User: A tryptophan sits on a helix at the site in question, on a bacterial antitoxin SocA-like Panacea domain-containing protein.

The target sequence is: MISCHDVAKYFLAQTDEEAGDLISNLKLQKLVYYAQGFHLALYDEPLFAEPIEAWTHGPVVPELYHAYKHYASGAIPIPDDIDFSKYDKQTRDLLDEVYCVYGQFSAWKLRNMTHDEEPWKDAYKGNMVIDHQAMKQYFKTQLVNGSNE

The starting minibinder is: MTEIEKQLAKKLKNINLASDQNLDFLVVLTEDLPDEELKQAFDELMDSPDFNAKVEEAEAKGGNQKASLEELKELFAPFPELAEQYKAVEKAQ

A model of the two together, with the target as the first chain:
Amino acid sequence: MISCHDVAKYFLAQTDEEAGDLISNLKLQKLVYYAQGFHLALYDEPLFAEPIEAWTHGPVVPELYHAYKHYASGAIPIPDDIDFSKYDKQTRDLLDEVYCVYGQFSAWKLRNMTHDEEPWKDAYKGNMVIDHQAMKQYFKTQLVNGSNE
Amino acid sequence: MTEIEKQLAKKLKNINLASDQNLDFLVVLTEDLPDEELKQAFDELMDSPDFNAKVEEAEAKGGNQKASLEELKELFAPFPELAEQYKAVEKAQ
């Protein structure tokens, strides 16, 4: 199990600034959320322990949000201190697939997608906590043969 | 519709919706807005079918256009409640 910060650094390391591939704090929160959801669905274990909450604009990991909020709406720079030995093959394969599928969308589009999905909708009407069981239950229905989305 | 909601609707109509960074700015600006009436007005307008249909139209036509922080500051200048959010966004530049 890694931290939410380790997951975030992995996604940021995938960006291609020359291609105009920019990740904002809003987009980062959604990518990290989808990574946790699919990890729970595939492996019945969390990828990271930090809690996820249902905020007005979709799922947020509050610890991660506050770490990057000083970039506001701007692009978060590619980390220069990432330790790739923290990610085993299973984790790298998962994060690469999540980035391939969801990284193509704008932060606003990802936000609207999460607003239509049960984990955010149910938590937002209730206690604002998106627990692991809710994520596992929903994301298991999103698996396609061979753990594709 | 309250006077605040009418003014916000007018300002949101003028924002460049083909810019992902402008949309992200709206989220940052309103995430911790202390005035609950103002925050609710923003949330309702930004979740409206009309607003999101226009976002989809703009995305289809032009892709991701550059943000203008100065335009956003001018557009929302009459709302002093937003001043701290502007400072946070400005320092990230």

How do they meet?

Expert: Every structure and binding outcome here is computed rather than measured. That tryptophan, target Trp108, touches binder Leu23 and Val27 from helix 2, Met46 from helix 3, and Phe51 and Asn52 from helix 4. Helix 2 also meets target Leu26, Ala72 and Ser73. Each round makes swaps in the current lead, the best design so far.

User: After p.Val27Thr/p.Glu31Gln, does the binder attach better?

Expert: No, it is predicted to attach less well. Binder Val27 rests against target Leu26, His57 and Trp108, while Glu31, also on helix 2, grazes target Trp55, His57 and Tyr65. The variant has no reliable placement. Threonine's hydroxyl may suit that greasy patch poorly, but neither swap is tested alone.

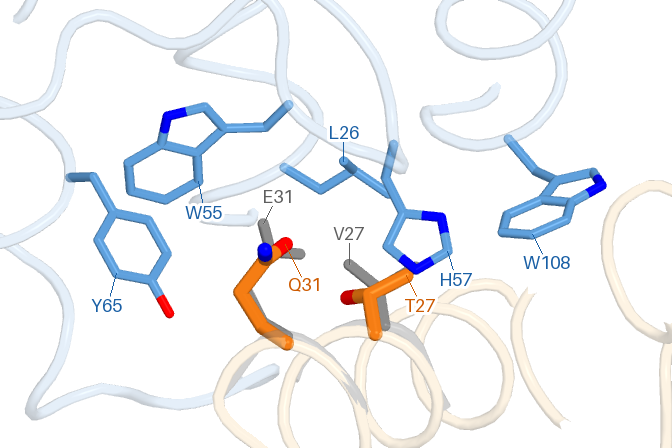
The swaps p.Val27Thr/p.Glu31Gln, old side chains gray and new ones orange, with target Leu26, Trp55, His57, Tyr65 and Trp108 in blue. Here and below, any dashes link polar atoms that lie close in one sampled model; a bond that most other predictions lack is treated as absent in the text.

User: With p.Glu31Met/p.Phe51Thr, would it hold more firmly?

Expert: No, far less firmly, by prediction. Binder Glu31 is peripheral, but Phe51 lies against target Trp108. No trustworthy pose emerges, so blaming the lost aromatic ring is only an inference.

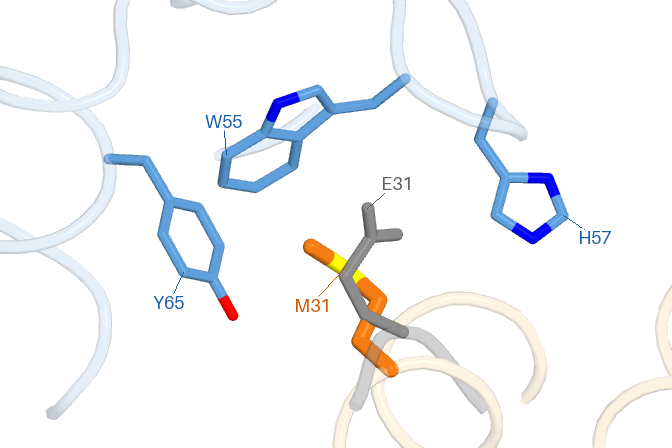
The swap p.Glu31Met beside target Trp55, His57 and Tyr65.

User: Does p.Asp24Ile/p.Val28Ile leave binding unaffected?

Expert: No, predicted binding rises, and this becomes the current lead. On helix 2, Asp24 hydrogen-bonds to target Ser24 and touches Leu26; Ile24 gives up that bond and nestles against target Leu26, Ser73 and Ala107. Binder Ile28 keeps valine's contacts with target Ala72 and Ser73, and binder Asp20 gains a hydrogen bond to the Trp108 backbone. Broader nonpolar packing plausibly helps, though this round cannot separate the swaps.

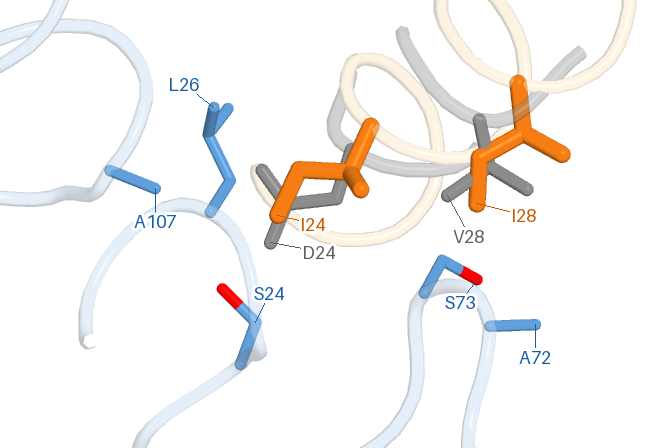
The swaps p.Asp24Ile/p.Val28Ile with target Ser24, Leu26, Ala72, Ser73 and Ala107.

User: Is p.Asp47Trp an upgrade?

Expert: No, a large predicted downgrade. Asp47, on binder helix 3, forms a salt bridge with target Arg111 and a hydrogen bond with His115. Tryptophan is bulky and uncharged, which may be why the variant finds no convincing fit.

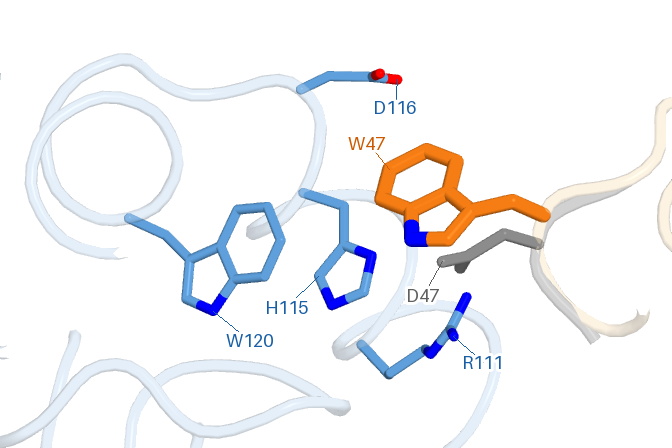
The swap p.Asp47Trp near target Arg111, His115, Asp116 and Trp120.

User: What would you anticipate from p.Leu23Tyr/p.Val27Pro?

Expert: A steep decline in predicted binding. Both original residues touch target Trp108, and the variant cannot be placed with confidence. Proline may disrupt helix 2 and tyrosine may crowd the tryptophan; either could be responsible.

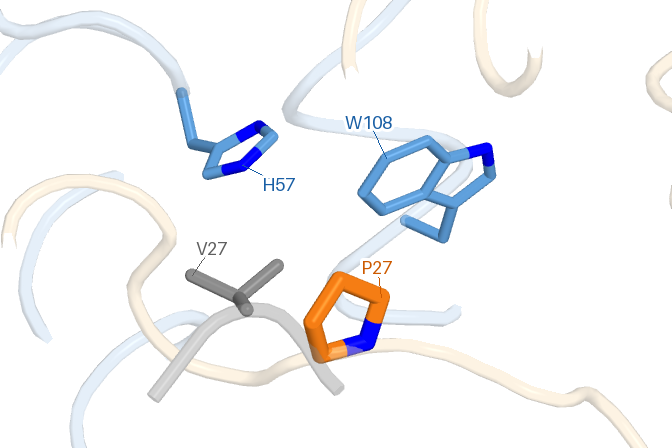
The swap p.Val27Pro beside target His57 and Trp108.

User: What does p.Phe51Tyr do to binding?

Expert: It greatly weakens modelled binding. Binder Phe51 leans on target Trp108, and with tyrosine no dependable pose appears. The only addition is a hydroxyl, suggesting that this spot lacks room or a partner for a polar group.

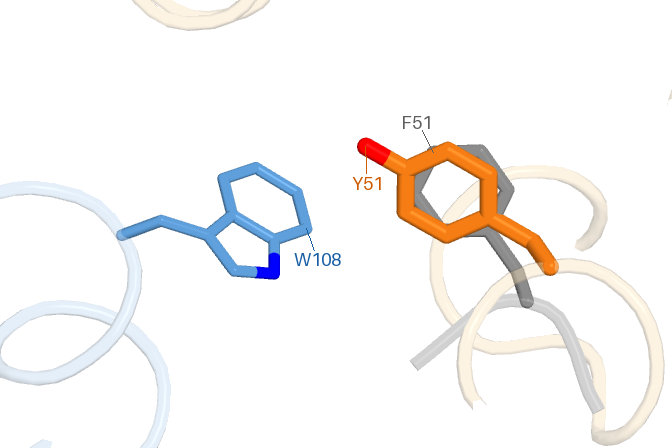
The swap p.Phe51Tyr with target Trp108.

User: Does the binder attach better after p.Glu59Pro?

Expert: No, it is predicted to attach far less well. Binder Glu59 only brushes target Ser106, and proline makes no lasting contact. So small a loss explains little; more likely proline, lacking a backbone amide hydrogen, disturbs helix 4.

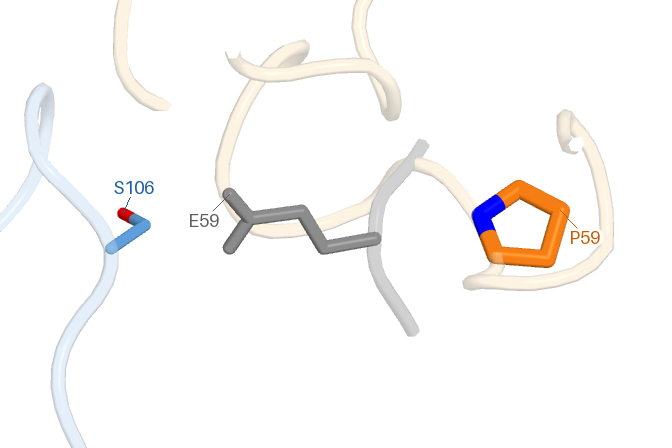
The swap p.Glu59Pro near target Ser106.

User: Would p.Glu59Gln give a firmer hold?

Expert: Yes, a firmer one in the prediction, and it joins the current lead. Gln59 turns the glancing contact with target Ser106 into a hydrogen bond, perhaps because its amide can donate as well as accept. Binder Val55 also settles against target Trp108, while binder Met46 loses touch with target His57.

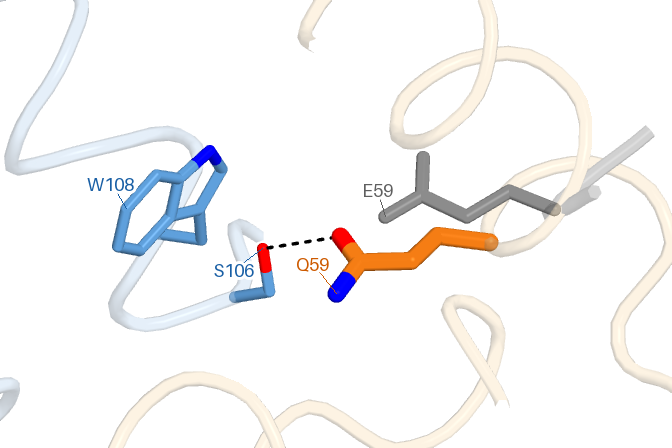
The swap p.Glu59Gln with target Ser106 and Trp108.

User: Is binding unaffected by p.Val27Ile?

Expert: No, computed binding drops. Like valine, binder Ile27 touches target His57 and Trp108, so the contacts do not explain it. The space may simply fit valine better.

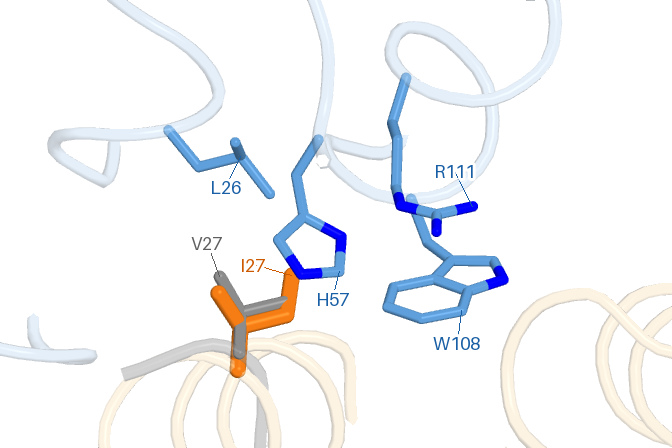
The swap p.Val27Ile among target Leu26, His57, Trp108 and Arg111.

User: Does p.Gln21Lys count as an upgrade?

Expert: No, a predicted downgrade. Gln21, on helix 2, lies against target Ser73 and hydrogen-bonds to its backbone, whereas lysine hardly reaches it. Binder Glu31 also trades a hydrogen bond with target Tyr65 for contact with Trp55. The lost bonds may account for the decline.

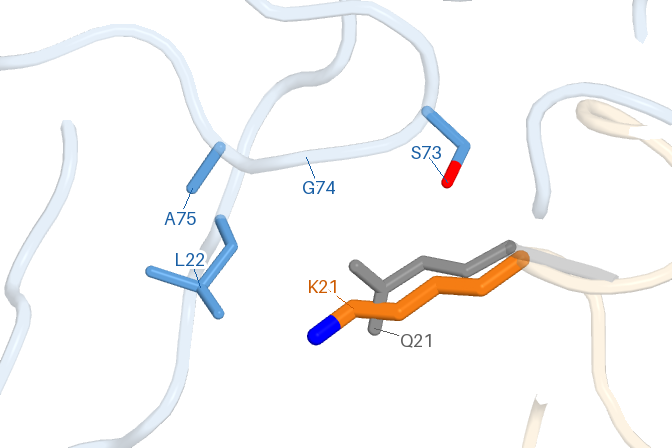
The swap p.Gln21Lys near target Leu22, Ser73, Gly74 and Ala75.

User: What outcome would you expect from p.Ile24Met/p.Lys39Asn?

Expert: A large decline in modelled binding. Binder Met24 keeps isoleucine's partners, but on helix 3, Asn39 loses the hydrogen bond that Lys39 makes to target Thr56, perhaps being too short. Binder Asp20 also leaves target Ser106, and Gln21 loses its bond to the Ser73 backbone. Neither swap can be blamed alone.

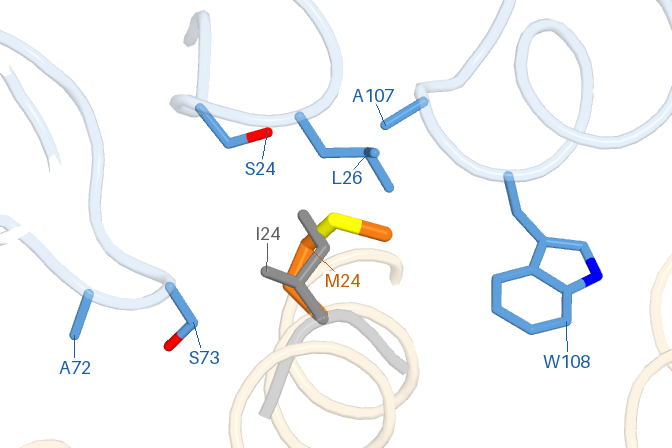
The swap p.Ile24Met with target Leu26, Ser73 and Ala107.

User: How does p.Phe25Glu affect binding?

Expert: It strengthens predicted binding and is carried into the current lead. Phe25, on helix 2, rests on target Ser73; glutamate hydrogen-bonds to it instead, which plausibly suits this polar loop residue. Binder Met46 regains target His57, although binder Gln21 and Glu31 lose their bonds to the target's Ser73 backbone and Tyr65, respectively.

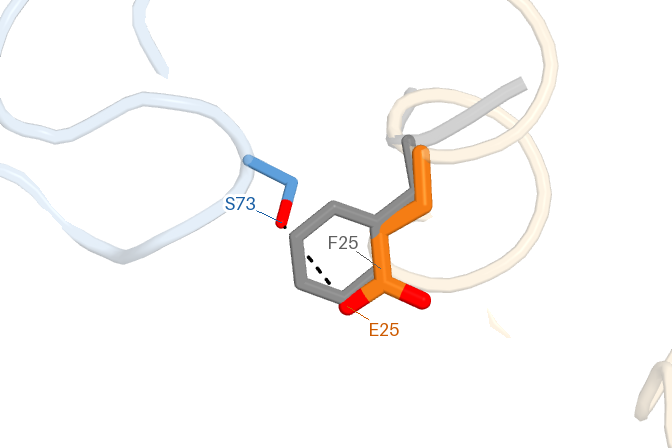
The swap p.Phe25Glu beside target Ser73.

User: After p.Ile24Asp, is attachment better?

Expert: No, predicted attachment is much poorer. Binder Ile24 covers target Leu26 and Ser73. Aspartate instead touches target Ala107 and bonds to the backbone of Ala107 and Trp108, while binder Asp20 loses those same contacts. The aspartates seem to compete for one site as the nonpolar packing is lost, which supports a contribution from Ile24 in the earlier paired swap.

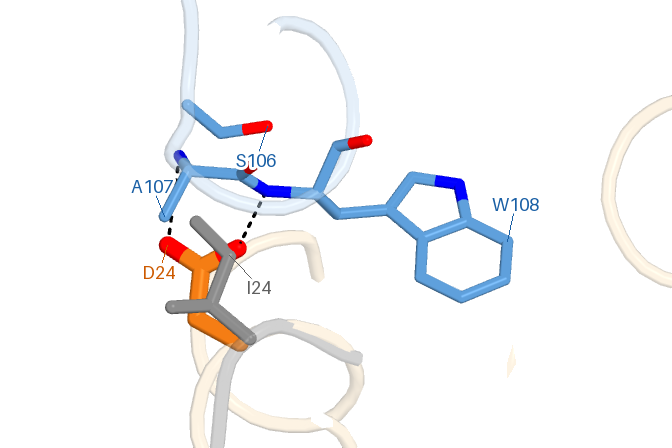
The swap p.Ile24Asp, the old binder laid onto the new pose, with target Ser106, Ala107 and Trp108.

User: Would the binder grip more firmly with p.Glu25His?

Expert: No, less firmly, as modelled. Binder His25 still hydrogen-bonds to target Ser73 and even adds packing, so the contacts leave this unexplained. Since glutamate outdoes both histidine and phenylalanine, its charge or flexibility may matter.

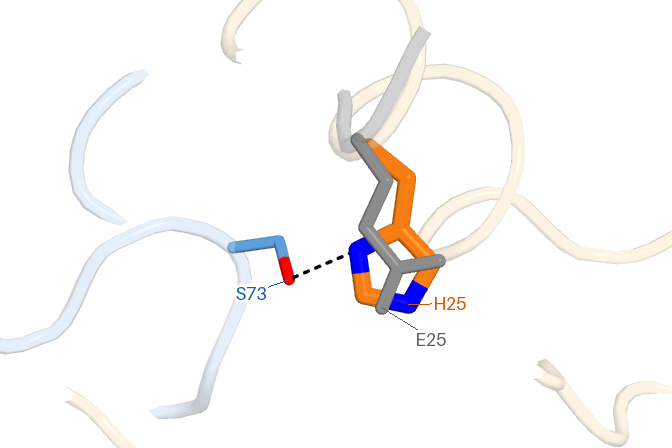
The swap p.Glu25His beside target Ser73.

User: Would p.Asn52Ser leave binding as it is?

Expert: No, binding is expected to drop. Binder Asn52 hydrogen-bonds to target Trp108 and Asn112. Serine merely skims Asn112, probably being too short to bridge them.

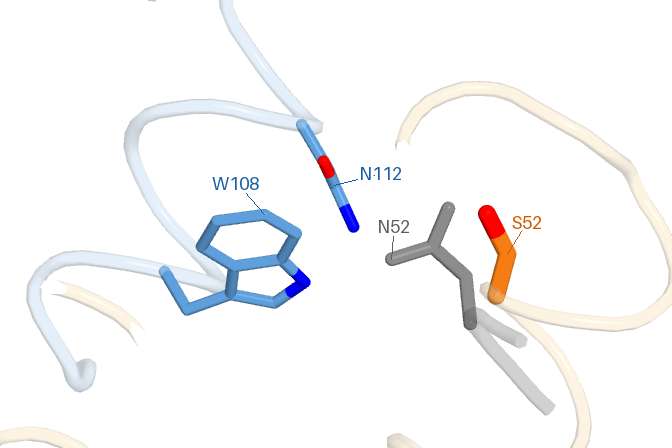
The swap p.Asn52Ser with target Trp108 and Asn112.

User: Which design comes out best overall?

Expert: The one carrying p.Asp24Ile/p.Phe25Glu/p.Val28Ile/p.Glu59Gln. It is predicted to bind far better than the start, with a confidently modelled interface.

Its sequence is: MTEIEKQLAKKLKNINLASDQNLIELVILTEDLPDEELKQAFDELMDSPDFNAKVEEAQAKGGNQKASLEELKELFAPFPELAEQYKAVEKAQ

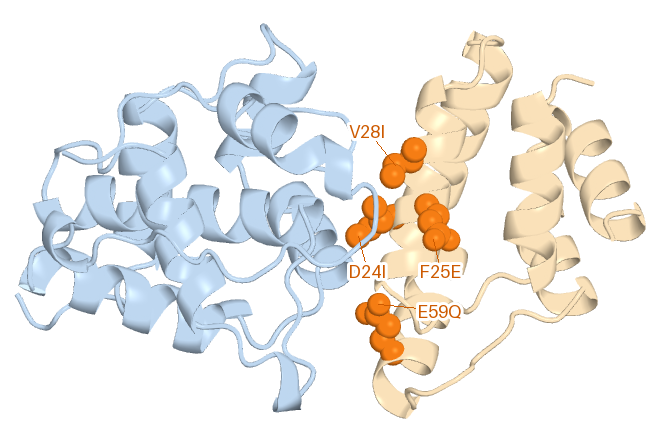
The whole final complex, target pale blue and binder pale orange, with side chains that differ from the start as orange spheres.

User: What does this target want from a binder?

Expert: The predictions favor a close nonpolar cradle for target Trp108, built from binder Leu23, Val27, Met46, Phe51 and Val55. Beside it, they favor binder Ile24 against target Leu26 and Ser73. Binder Ile28 covers target Ala72 and Ser73, though its own benefit is never isolated.

Around that core, they favor polar side chains of suitable reach and charge. Binder Asp20 meets the target backbone at Ala107 and Trp108, Glu25 meets target Ser73, Asp47 meets target Arg111 and His115, Asn52 meets target Trp108 and Asn112, and Gln59 meets target Ser106.

In the binder, they disfavor enlarging Val27, adding a hydroxyl to Phe51, shortening Asn52 and replacing Asp47 with a bulky neutral ring. They also argue against lysine at 21, aspartate at 24, aromatic rings at 25 and proline within the interface helices.